# Shaping a nanobody against a Pseudomonas DUF596 protein

The target, a DUF596 domain-containing protein from Pseudomonas: MKISDETYRQIAELGEGFDVNALWLNLAQALSQSGFEERKTLFLQLLRRLLTEGRVKLAADSFLTGSVEEQVDAYLQAFPDEGQLDEDVFWLNSKGECWVPGGLVWCFEDGREVWT

The starting nanobody: EVQVVESGGGLVQPGGSLRLSCAASGFPSDYINIIVAWYRQAPGNQHERVAIILRDGRTTYRDSVKGRFTISRDNAKNTGYLQMNSLKSEDTAVYYCATYLRRSRGSFRIRVYWGQGTQVTVSS

This is the structural model for those sequences.
Amino acid sequence: MKISDETYRQIAELGEGFDVNALWLNLAQALSQSGFEERKTLFLQLLRRLLTEGRVKLAADSFLTGSVEEQVDAYLQAFPDEGQLDEDVFWLNSKGECWVPGGLVWCFEDGREVWT
Amino acid sequence: EVQVVESGGGLVQPGGSLRLSCAASGFPSDYINIIVAWYRQAPGNQHERVAIILRDGRTTYRDSVKGRFTISRDNAKNTGYLQMNSLKSEDTAVYYCATYLRRSRGSFRIRVYWGQGTQVTVSS
């Protein structure tokens, strides 16, 4: 399963400047009828591509270190099982805990970085 | 030290109303309160989210309380509120406020702070 270039471009444009929850929500809207595992797989592809293209960086207290693949793997390893995500806020689990390894920092061509 | 204090719980009859408050204090001035959420736990049940309000004012509610409960926040006072109307026996639980803080300047480390809980009992 792979996101088309057109769908990627639309999701990236709509999510620019917003937190990772916006990416998750916009992905669901673009996929129409997808299961949790499909959406999770495609979300990780989206994140990988944004990181690889330098459009975003991930940060907690400071920027995450490691390769793009290591950072995507950190997201995969922390990703809650189906039913354990908060229904409305992607970066929360059902217990109210923040599970993401880092949030988005949008990087623009003029050198601006927008922390979300 | 960060403190989160809930208040406003009590005993009411079915159909009654209560207003819960959640006051957060003791955090550095460069931290912002990005989310206030109310959770509840009844004996023998799982901890469940009742309502959440984001800094921009977006709200969502558990289906069983939609139309009856209203979450709001006063950012100047770092206080969240849960107005509970048309209370039912099934709403009986300890209600917990969760306050989510992060630095306003370039940090995504979100810290959650929980209140001690306030009992809400709906009984005839």
């Amino acid at each position: 399963m792979k996101i088309s270039d057109e769908t990627y471009r639309q999701i990236a444009e709509l999510g620019e400047g917003f937190d990772v929850n916006a990416l998750w929500l916009n992905l669901a809207q673009a996929l129409s009828q997808s299961g949790f595992e499909e959406r999770k797989t495609l979300f990780l592809q989206l994140l990988r591509r944004l990181l690889t293209e330098g459009r975003v960086k991930l940060a907690a207290d400071s920027f995450l270190t490691g390769s793009v693949e290591e950072q995507v793997d950190a997201y995969l390893q922390a990703f809650p099982d189906e039913g354990q995500l908060d229904e409305d806020v992607f970066w929360l689990n059902s217990k109210g805990e923040c599970w993401v390894p880092g949030g988005l920092v949008w990087c623009f061509e003029d050198g601006r970085e927008v922390w979300t | 030290e960060v403190q989160v204090v809930e208040s406003g719980g009590g005993l009411v009859q079915p159909g009654g109303s209560l207003r819960l408050s959640c006051a957060a204090s003791g955090f550095p001035s460069d931290y912002i309160n990005i989310i206030v959420a109310w959770y509840r736990q009844a004996p023998g049940n799982q901890h469940e989210r009742v309502a959440i309000i984001l800094r921009d004012g977006r709200t969502t509610y558990r289906d069983s309380v939609k139309g009856r409960f209203t979450i709001s926040r006063d950012n100047a006072k770092n206080t969240g509120y849960l107005q509970m109307n048309s209370l039912k026996s099934e709403d009986t639980a300890v209600y917990y406020c969760a306050t989510y803080l992060r630095r306003s300047r370039g940090s995504f480390r979100i810290r959650v702070y929980w209140g001690q809980g306030t009992q809400v009992t709906v009984s005839s």

The site is mostly loops. Target Trp91, Leu92 and Gly96 offer a nonpolar surface, Ala60 and Trp115 meet the binder's CDR3 loop, and Asp61, Asp86 and Asp88 supply negative charge. Numbering is sequential along each chain, not an antibody scheme.

All structures and effects on binding here are computed, not measured. Each candidate changes the baseline, the best binder so far, and only improvements carry forward.

## CDR3 and its neighbours

Problem: Suppose we change serine 107 to glutamine and arginine 109 to serine. Is the binder poorer?

Solution: No, it is predicted to be about as good. Position 107 loses its hydrogen bond to target Ala60, while Ser109 replaces a salt bridge to target Asp61 with a hydrogen bond. Neither original interaction seems essential.

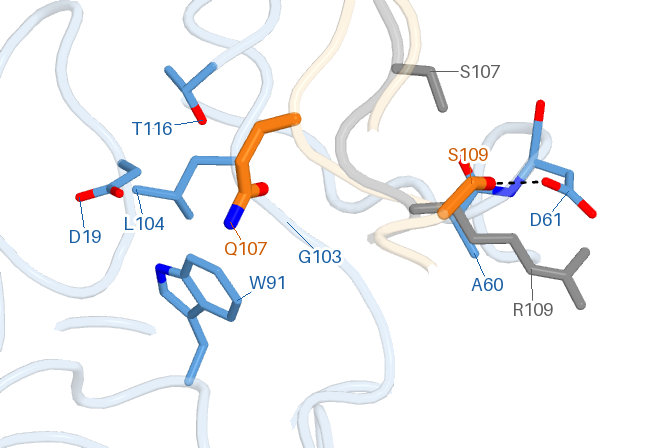
Serine 107 to glutamine and arginine 109 to serine near target Ala60 and Asp61, with old side chains gray, new ones orange and target residues blue. Each close-up shows one of several predicted models, with close polar atoms joined by dashes; only those that persist from model to model count as bonds in the text.

Problem: With tyrosine 100 to phenylalanine and serine 107 to arginine, is binding tightened or loosened?

Solution: Greatly loosened, in the prediction. No reliable pose emerges. The lost hydroxyls may matter, since the original residues hydrogen-bond to the backbones of target Gly96 and Ala60.

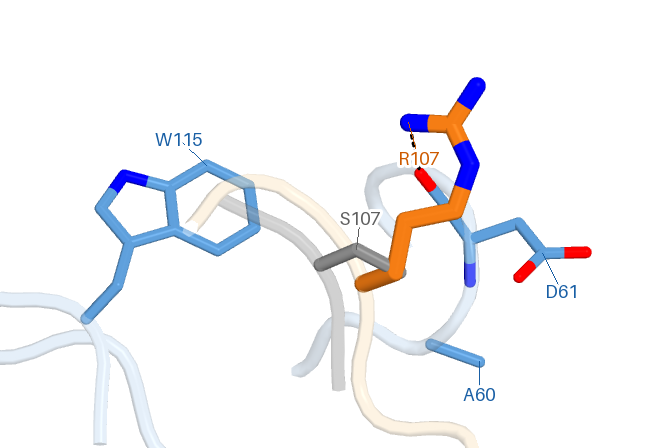
Serine 107 to arginine near target Ala60, Asp61 and Trp115.

Problem: How does binding shift with isoleucine 52 to valine, phenylalanine 108 to leucine and arginine 111 to glycine?

Solution: It is expected to weaken sharply. The binder's placement becomes uncertain. Phe108 normally rests against target Ala59, Gly103, Trp115 and Thr116, making its lost ring a suspect, though no change is isolated.

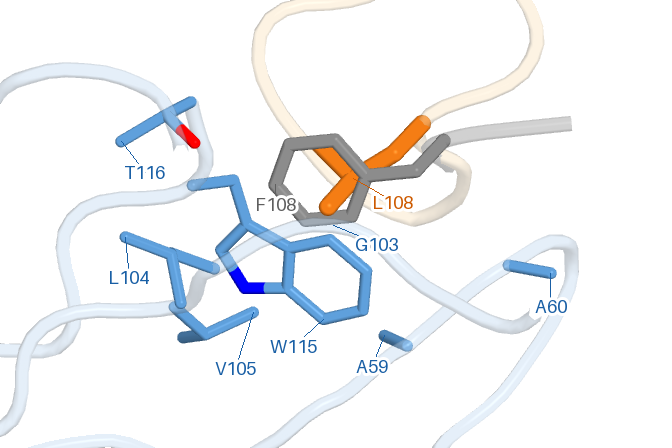
Phenylalanine 108 to leucine among target Ala59, Gly103 and Trp115.

Problem: Do isoleucine 34 to tryptophan and tyrosine 100 to phenylalanine make a better or worse binder?

Solution: A far worse one, as modelled. There is no dependable pose to inspect. Trp34 might crowd target Trp91, which isoleucine contacts, while Phe100 lacks the hydroxyl that reaches target Gly96.

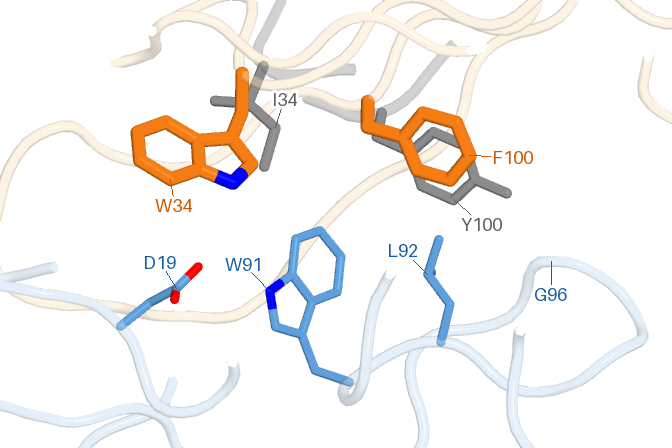
Isoleucine 34 to tryptophan and tyrosine 100 to phenylalanine around target Trp91, Leu92 and Gly96.

Problem: Does a candidate with serine 107 to lysine, isoleucine 110 to threonine and valine 112 to leucine bind more or less avidly?

Solution: Much less avidly, by prediction. The complex is unresolved, but smaller, polar threonine plausibly covers target Trp91 less well than Ile110.

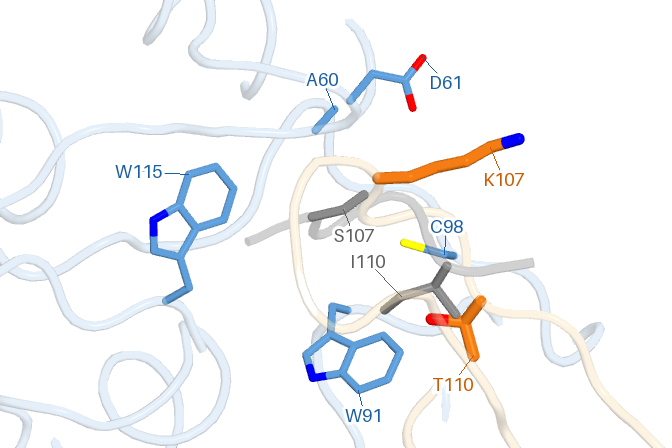
Serine 107 to lysine and isoleucine 110 to threonine near target Ala60 and Trp91.

Problem: Is combining isoleucine 52 to serine with glycine 106 to leucine neutral?

Solution: No, it is predicted to be very detrimental. The original residues only graze the target, and the new pose is uncertain, so contacts explain little.

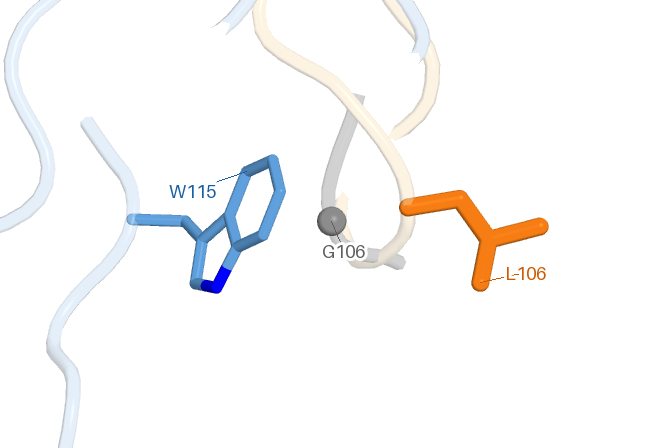
Glycine 106 to leucine beside target Trp115.

Problem: Suppose we change serine 107 to leucine, phenylalanine 108 to glycine and arginine 109 to aspartate. Is the binder poorer?

Solution: No, computed binding stays comparable. The pose shifts, and Leu107 settles against target Trp91, Val100 and Gly103, perhaps compensating for the missing ring. Asp109 has no steady partner, and hydrogen bonds to target Asp88 and Gly96 disappear, but binder Ser104 and Arg105 gain contacts.

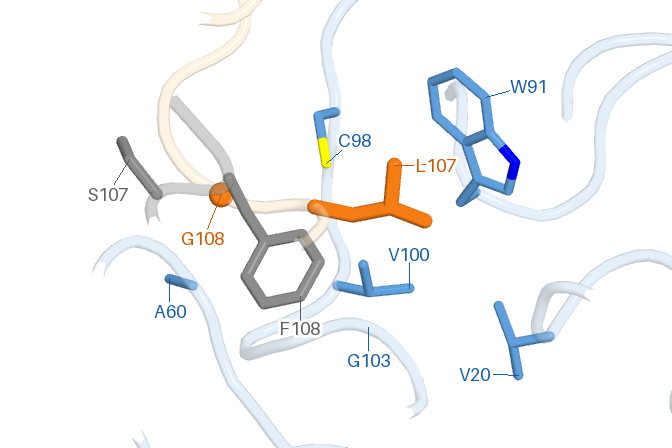
Serine 107 to leucine and phenylalanine 108 to glycine near target Trp91, Val100 and Gly103.

Problem: With isoleucine 35 to valine, threonine 60 to asparagine and serine 107 to glycine, does binding tighten or loosen?

Solution: Predicted binding tightens, and this becomes the baseline. Val35 still meets target Trp91, and Asn60 touches target Asp88 without threonine's hydrogen bond. Gly107 bonds backbone to backbone with target Ala60. Glycine's flexibility may help, but the credit cannot be divided.

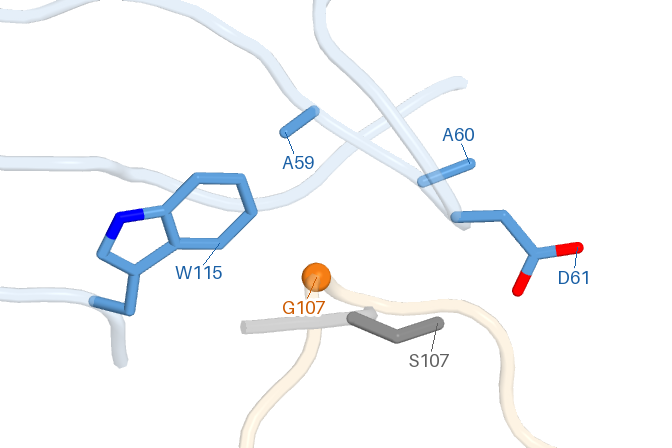
Serine 107 to glycine near target Ala59, Ala60 and Asp61.

## Around target Trp91 and Cys98

Problem: How does binding shift with isoleucine 32 to arginine, serine 104 to arginine and isoleucine 110 to phenylalanine?

Solution: It is expected to weaken greatly. Of the original residues, only Ile110 steadily touches the target, at Trp91 and Cys98. Without a trustworthy pose, the cause stays open.

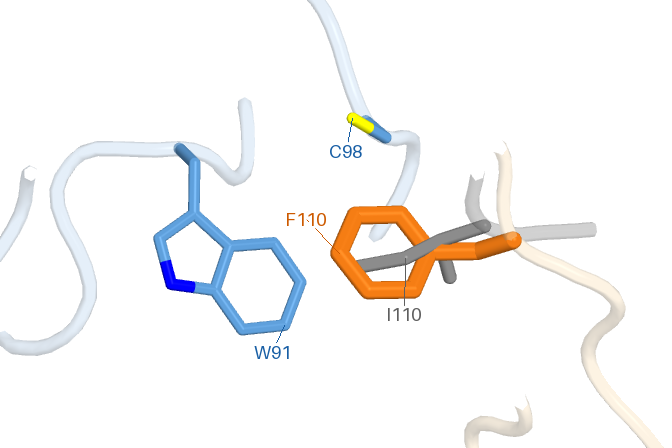
Isoleucine 110 to phenylalanine beside target Trp91 and Cys98.

Problem: Do tyrosine 31 to valine and isoleucine 110 to phenylalanine make a better or worse binder?

Solution: A much worse one, as computed. Phe110 keeps isoleucine's partners, binder Tyr39 leaves target Gly96, and Arg105 gains target Trp115. These contacts hardly explain the drop. Tyr31, which has no steady target contact, might support the binder's loops.

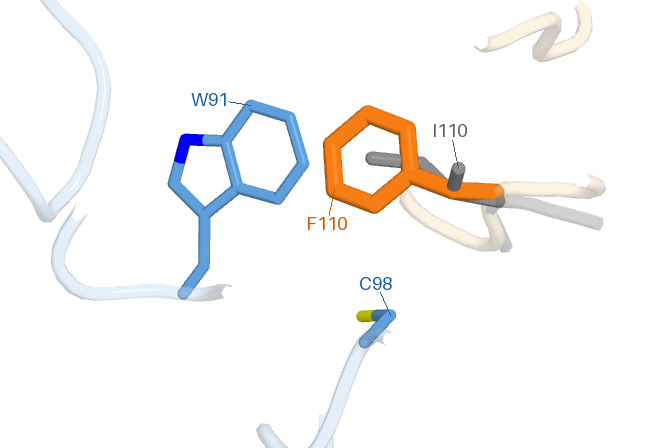
Isoleucine 110 to phenylalanine with target Trp91 and Cys98.

## Along target Asp61 and Trp115

Problem: Does a candidate with isoleucine 32 to arginine and arginine 109 to proline bind more or less avidly?

Solution: More avidly, by prediction, so both changes join the baseline. Arg32 has no steady partner. Pro109 stays against target Ala60 and Asp61 without the salt bridge, while binder Arg105 gains contact with target Trp115 and a hydrogen bond to Asp61's backbone. Proline may favor a useful loop shape, although binder Ile34 leaves target Trp91 and Phe108 loses its bond to target Ala60.

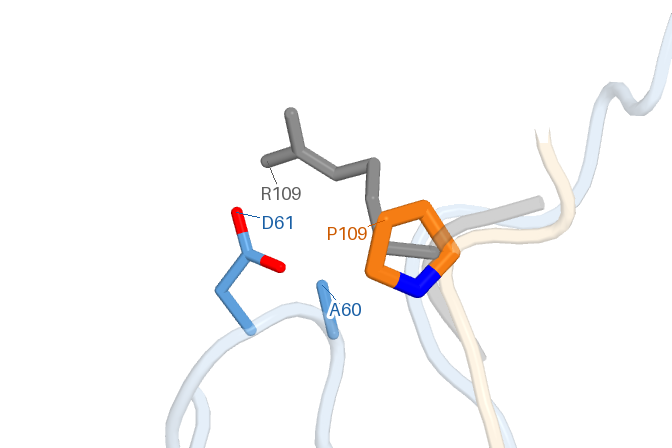
Arginine 109 to proline beside target Ala60 and Asp61.

Problem: Is combining arginine 103 to isoleucine with proline 109 to valine neutral?

Solution: No, modelled binding suffers badly. Val109 keeps proline's partners, but Arg103's salt bridge to target Asp61 vanishes, as do binder Arg105's contacts. Both charge and loop shape may contribute.

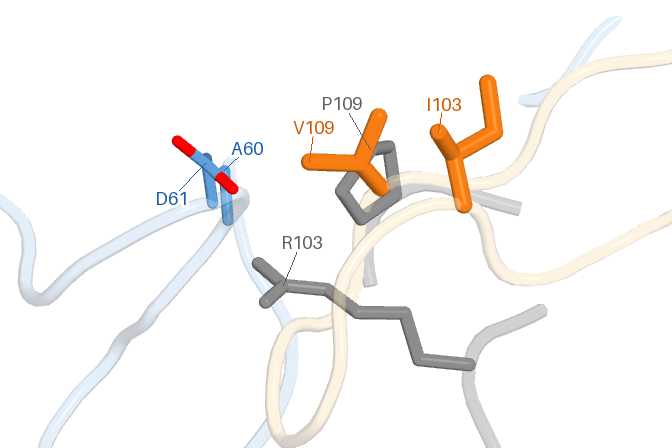
Arginine 103 to isoleucine and proline 109 to valine near target Ala60 and Asp61.

Problem: Suppose we change arginine 103 to tyrosine, arginine 105 to glycine and glycine 107 to leucine. Is the binder poorer?

Solution: Yes, far poorer in the prediction. No convincing pose remains, plausibly because both arginines that engage target Asp61 are gone.

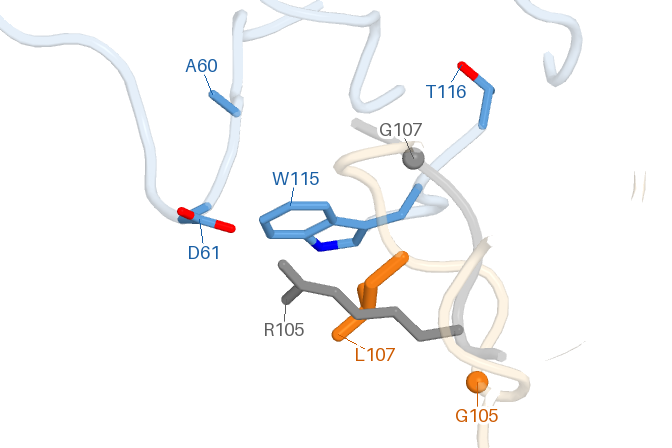
Arginine 105 to glycine and glycine 107 to leucine near target Asp61 and Trp115.

Problem: With arginine 105 to leucine and glycine 107 to threonine, is binding tightened or loosened?

Solution: Loosened, as modelled. Thr107 leans on target Trp115, but Leu105 loses arginine's hold on that ring and on target Asp61's backbone, apparently a poor trade.

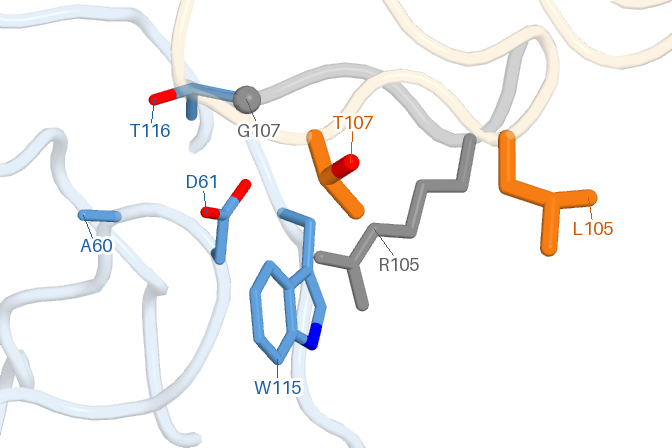
Arginine 105 to leucine and glycine 107 to threonine near target Asp61 and Trp115.

## The target loop from Asp86 to Cys98

Problem: How does binding shift with tyrosine 100 to phenylalanine alone?

Solution: It is expected to weaken. The ring still meets target Trp91 and Leu92 but loses both contact and hydrogen bond with Gly96, suggesting that the hydroxyl anchors it there.

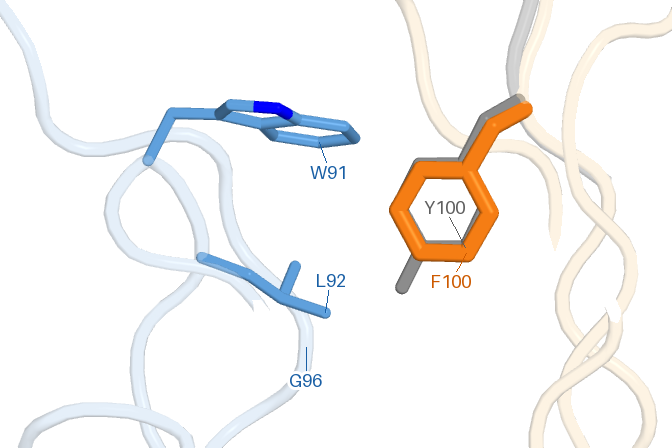
Tyrosine 100 to phenylalanine among target Trp91, Leu92 and Gly96.

Problem: Do asparagine 60 to tyrosine and glycine 106 to arginine make a better or worse binder?

Solution: A worse one, by prediction. In this baseline Asn60 does hydrogen-bond to target Asp88, whereas Tyr60 merely touches it. Arg106 reaches target Trp115, possibly displacing binder Arg105, whose contacts disappear.

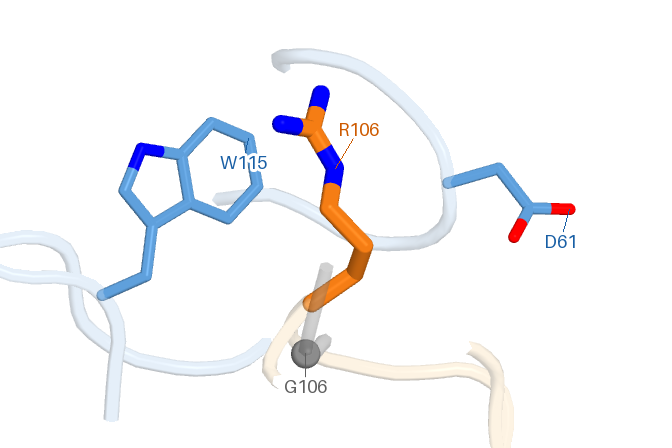
Glycine 106 to arginine near target Asp61 and Trp115.

Problem: Is isoleucine 110 to phenylalanine neutral on its own?

Solution: No, it is predicted to be beneficial, and it is kept. Phe110 retains target Trp91 and Cys98, perhaps covering them better with its broad ring. Binder Arg49 and Ile52 gain packing against target Asp86 and Val89, although Pro109 leaves target Asp61 and binder Asp63 nears the like-charged target Glu87. The earlier setbacks with Phe110 may reflect its companion changes or the older baseline.

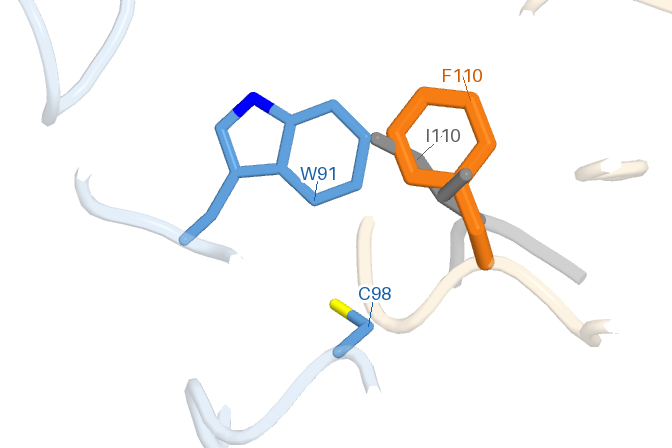
Isoleucine 110 to phenylalanine next to target Trp91 and Cys98.

## The whole interface

The best design carries isoleucine 32 to arginine, isoleucine 35 to valine, threonine 60 to asparagine, serine 107 to glycine, arginine 109 to proline and isoleucine 110 to phenylalanine. Its predicted binding is far better than the starting nanobody's, and its interface is confidently modelled.

Its sequence: EVQVVESGGGLVQPGGSLRLSCAASGFPSDYRNIVVAWYRQAPGNQHERVAIILRDGRTNYRDSVKGRFTISRDNAKNTGYLQMNSLKSEDTAVYYCATYLRRSRGGFPFRVYWGQGTQVTVSS

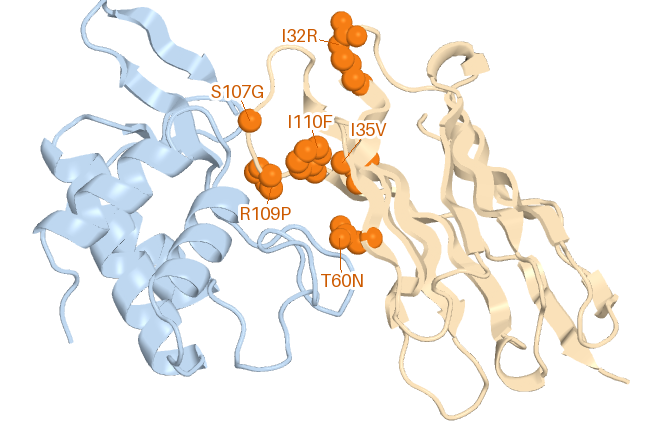
The final complex, with the target pale blue, the binder pale orange and changed side chains as orange spheres.

The predictions favor aromatic binder residues around target Trp91, Leu92 and Cys98: Phe108, Phe110 in this loop context, and Tyr100, whose hydroxyl bonds to target Gly96. Binder Val35, Tyr39, Ile52 and Trp114 extend that packing.

They also favor arginines at binder positions 103 and 105, beside target Asp61 and Trp115, in a loop with Gly106, Gly107 and Pro109. Binder Arg49, never varied, pairs with target Asp86 and Asp88, and a compact polar residue seems to suit position 60.

The predictions argue against removing Tyr100's hydroxyl. More tentatively, since these changes come in combinations, they discourage replacing Arg103, Arg105 or Tyr31, shrinking Ile52, enlarging Gly106 or making position 110 polar.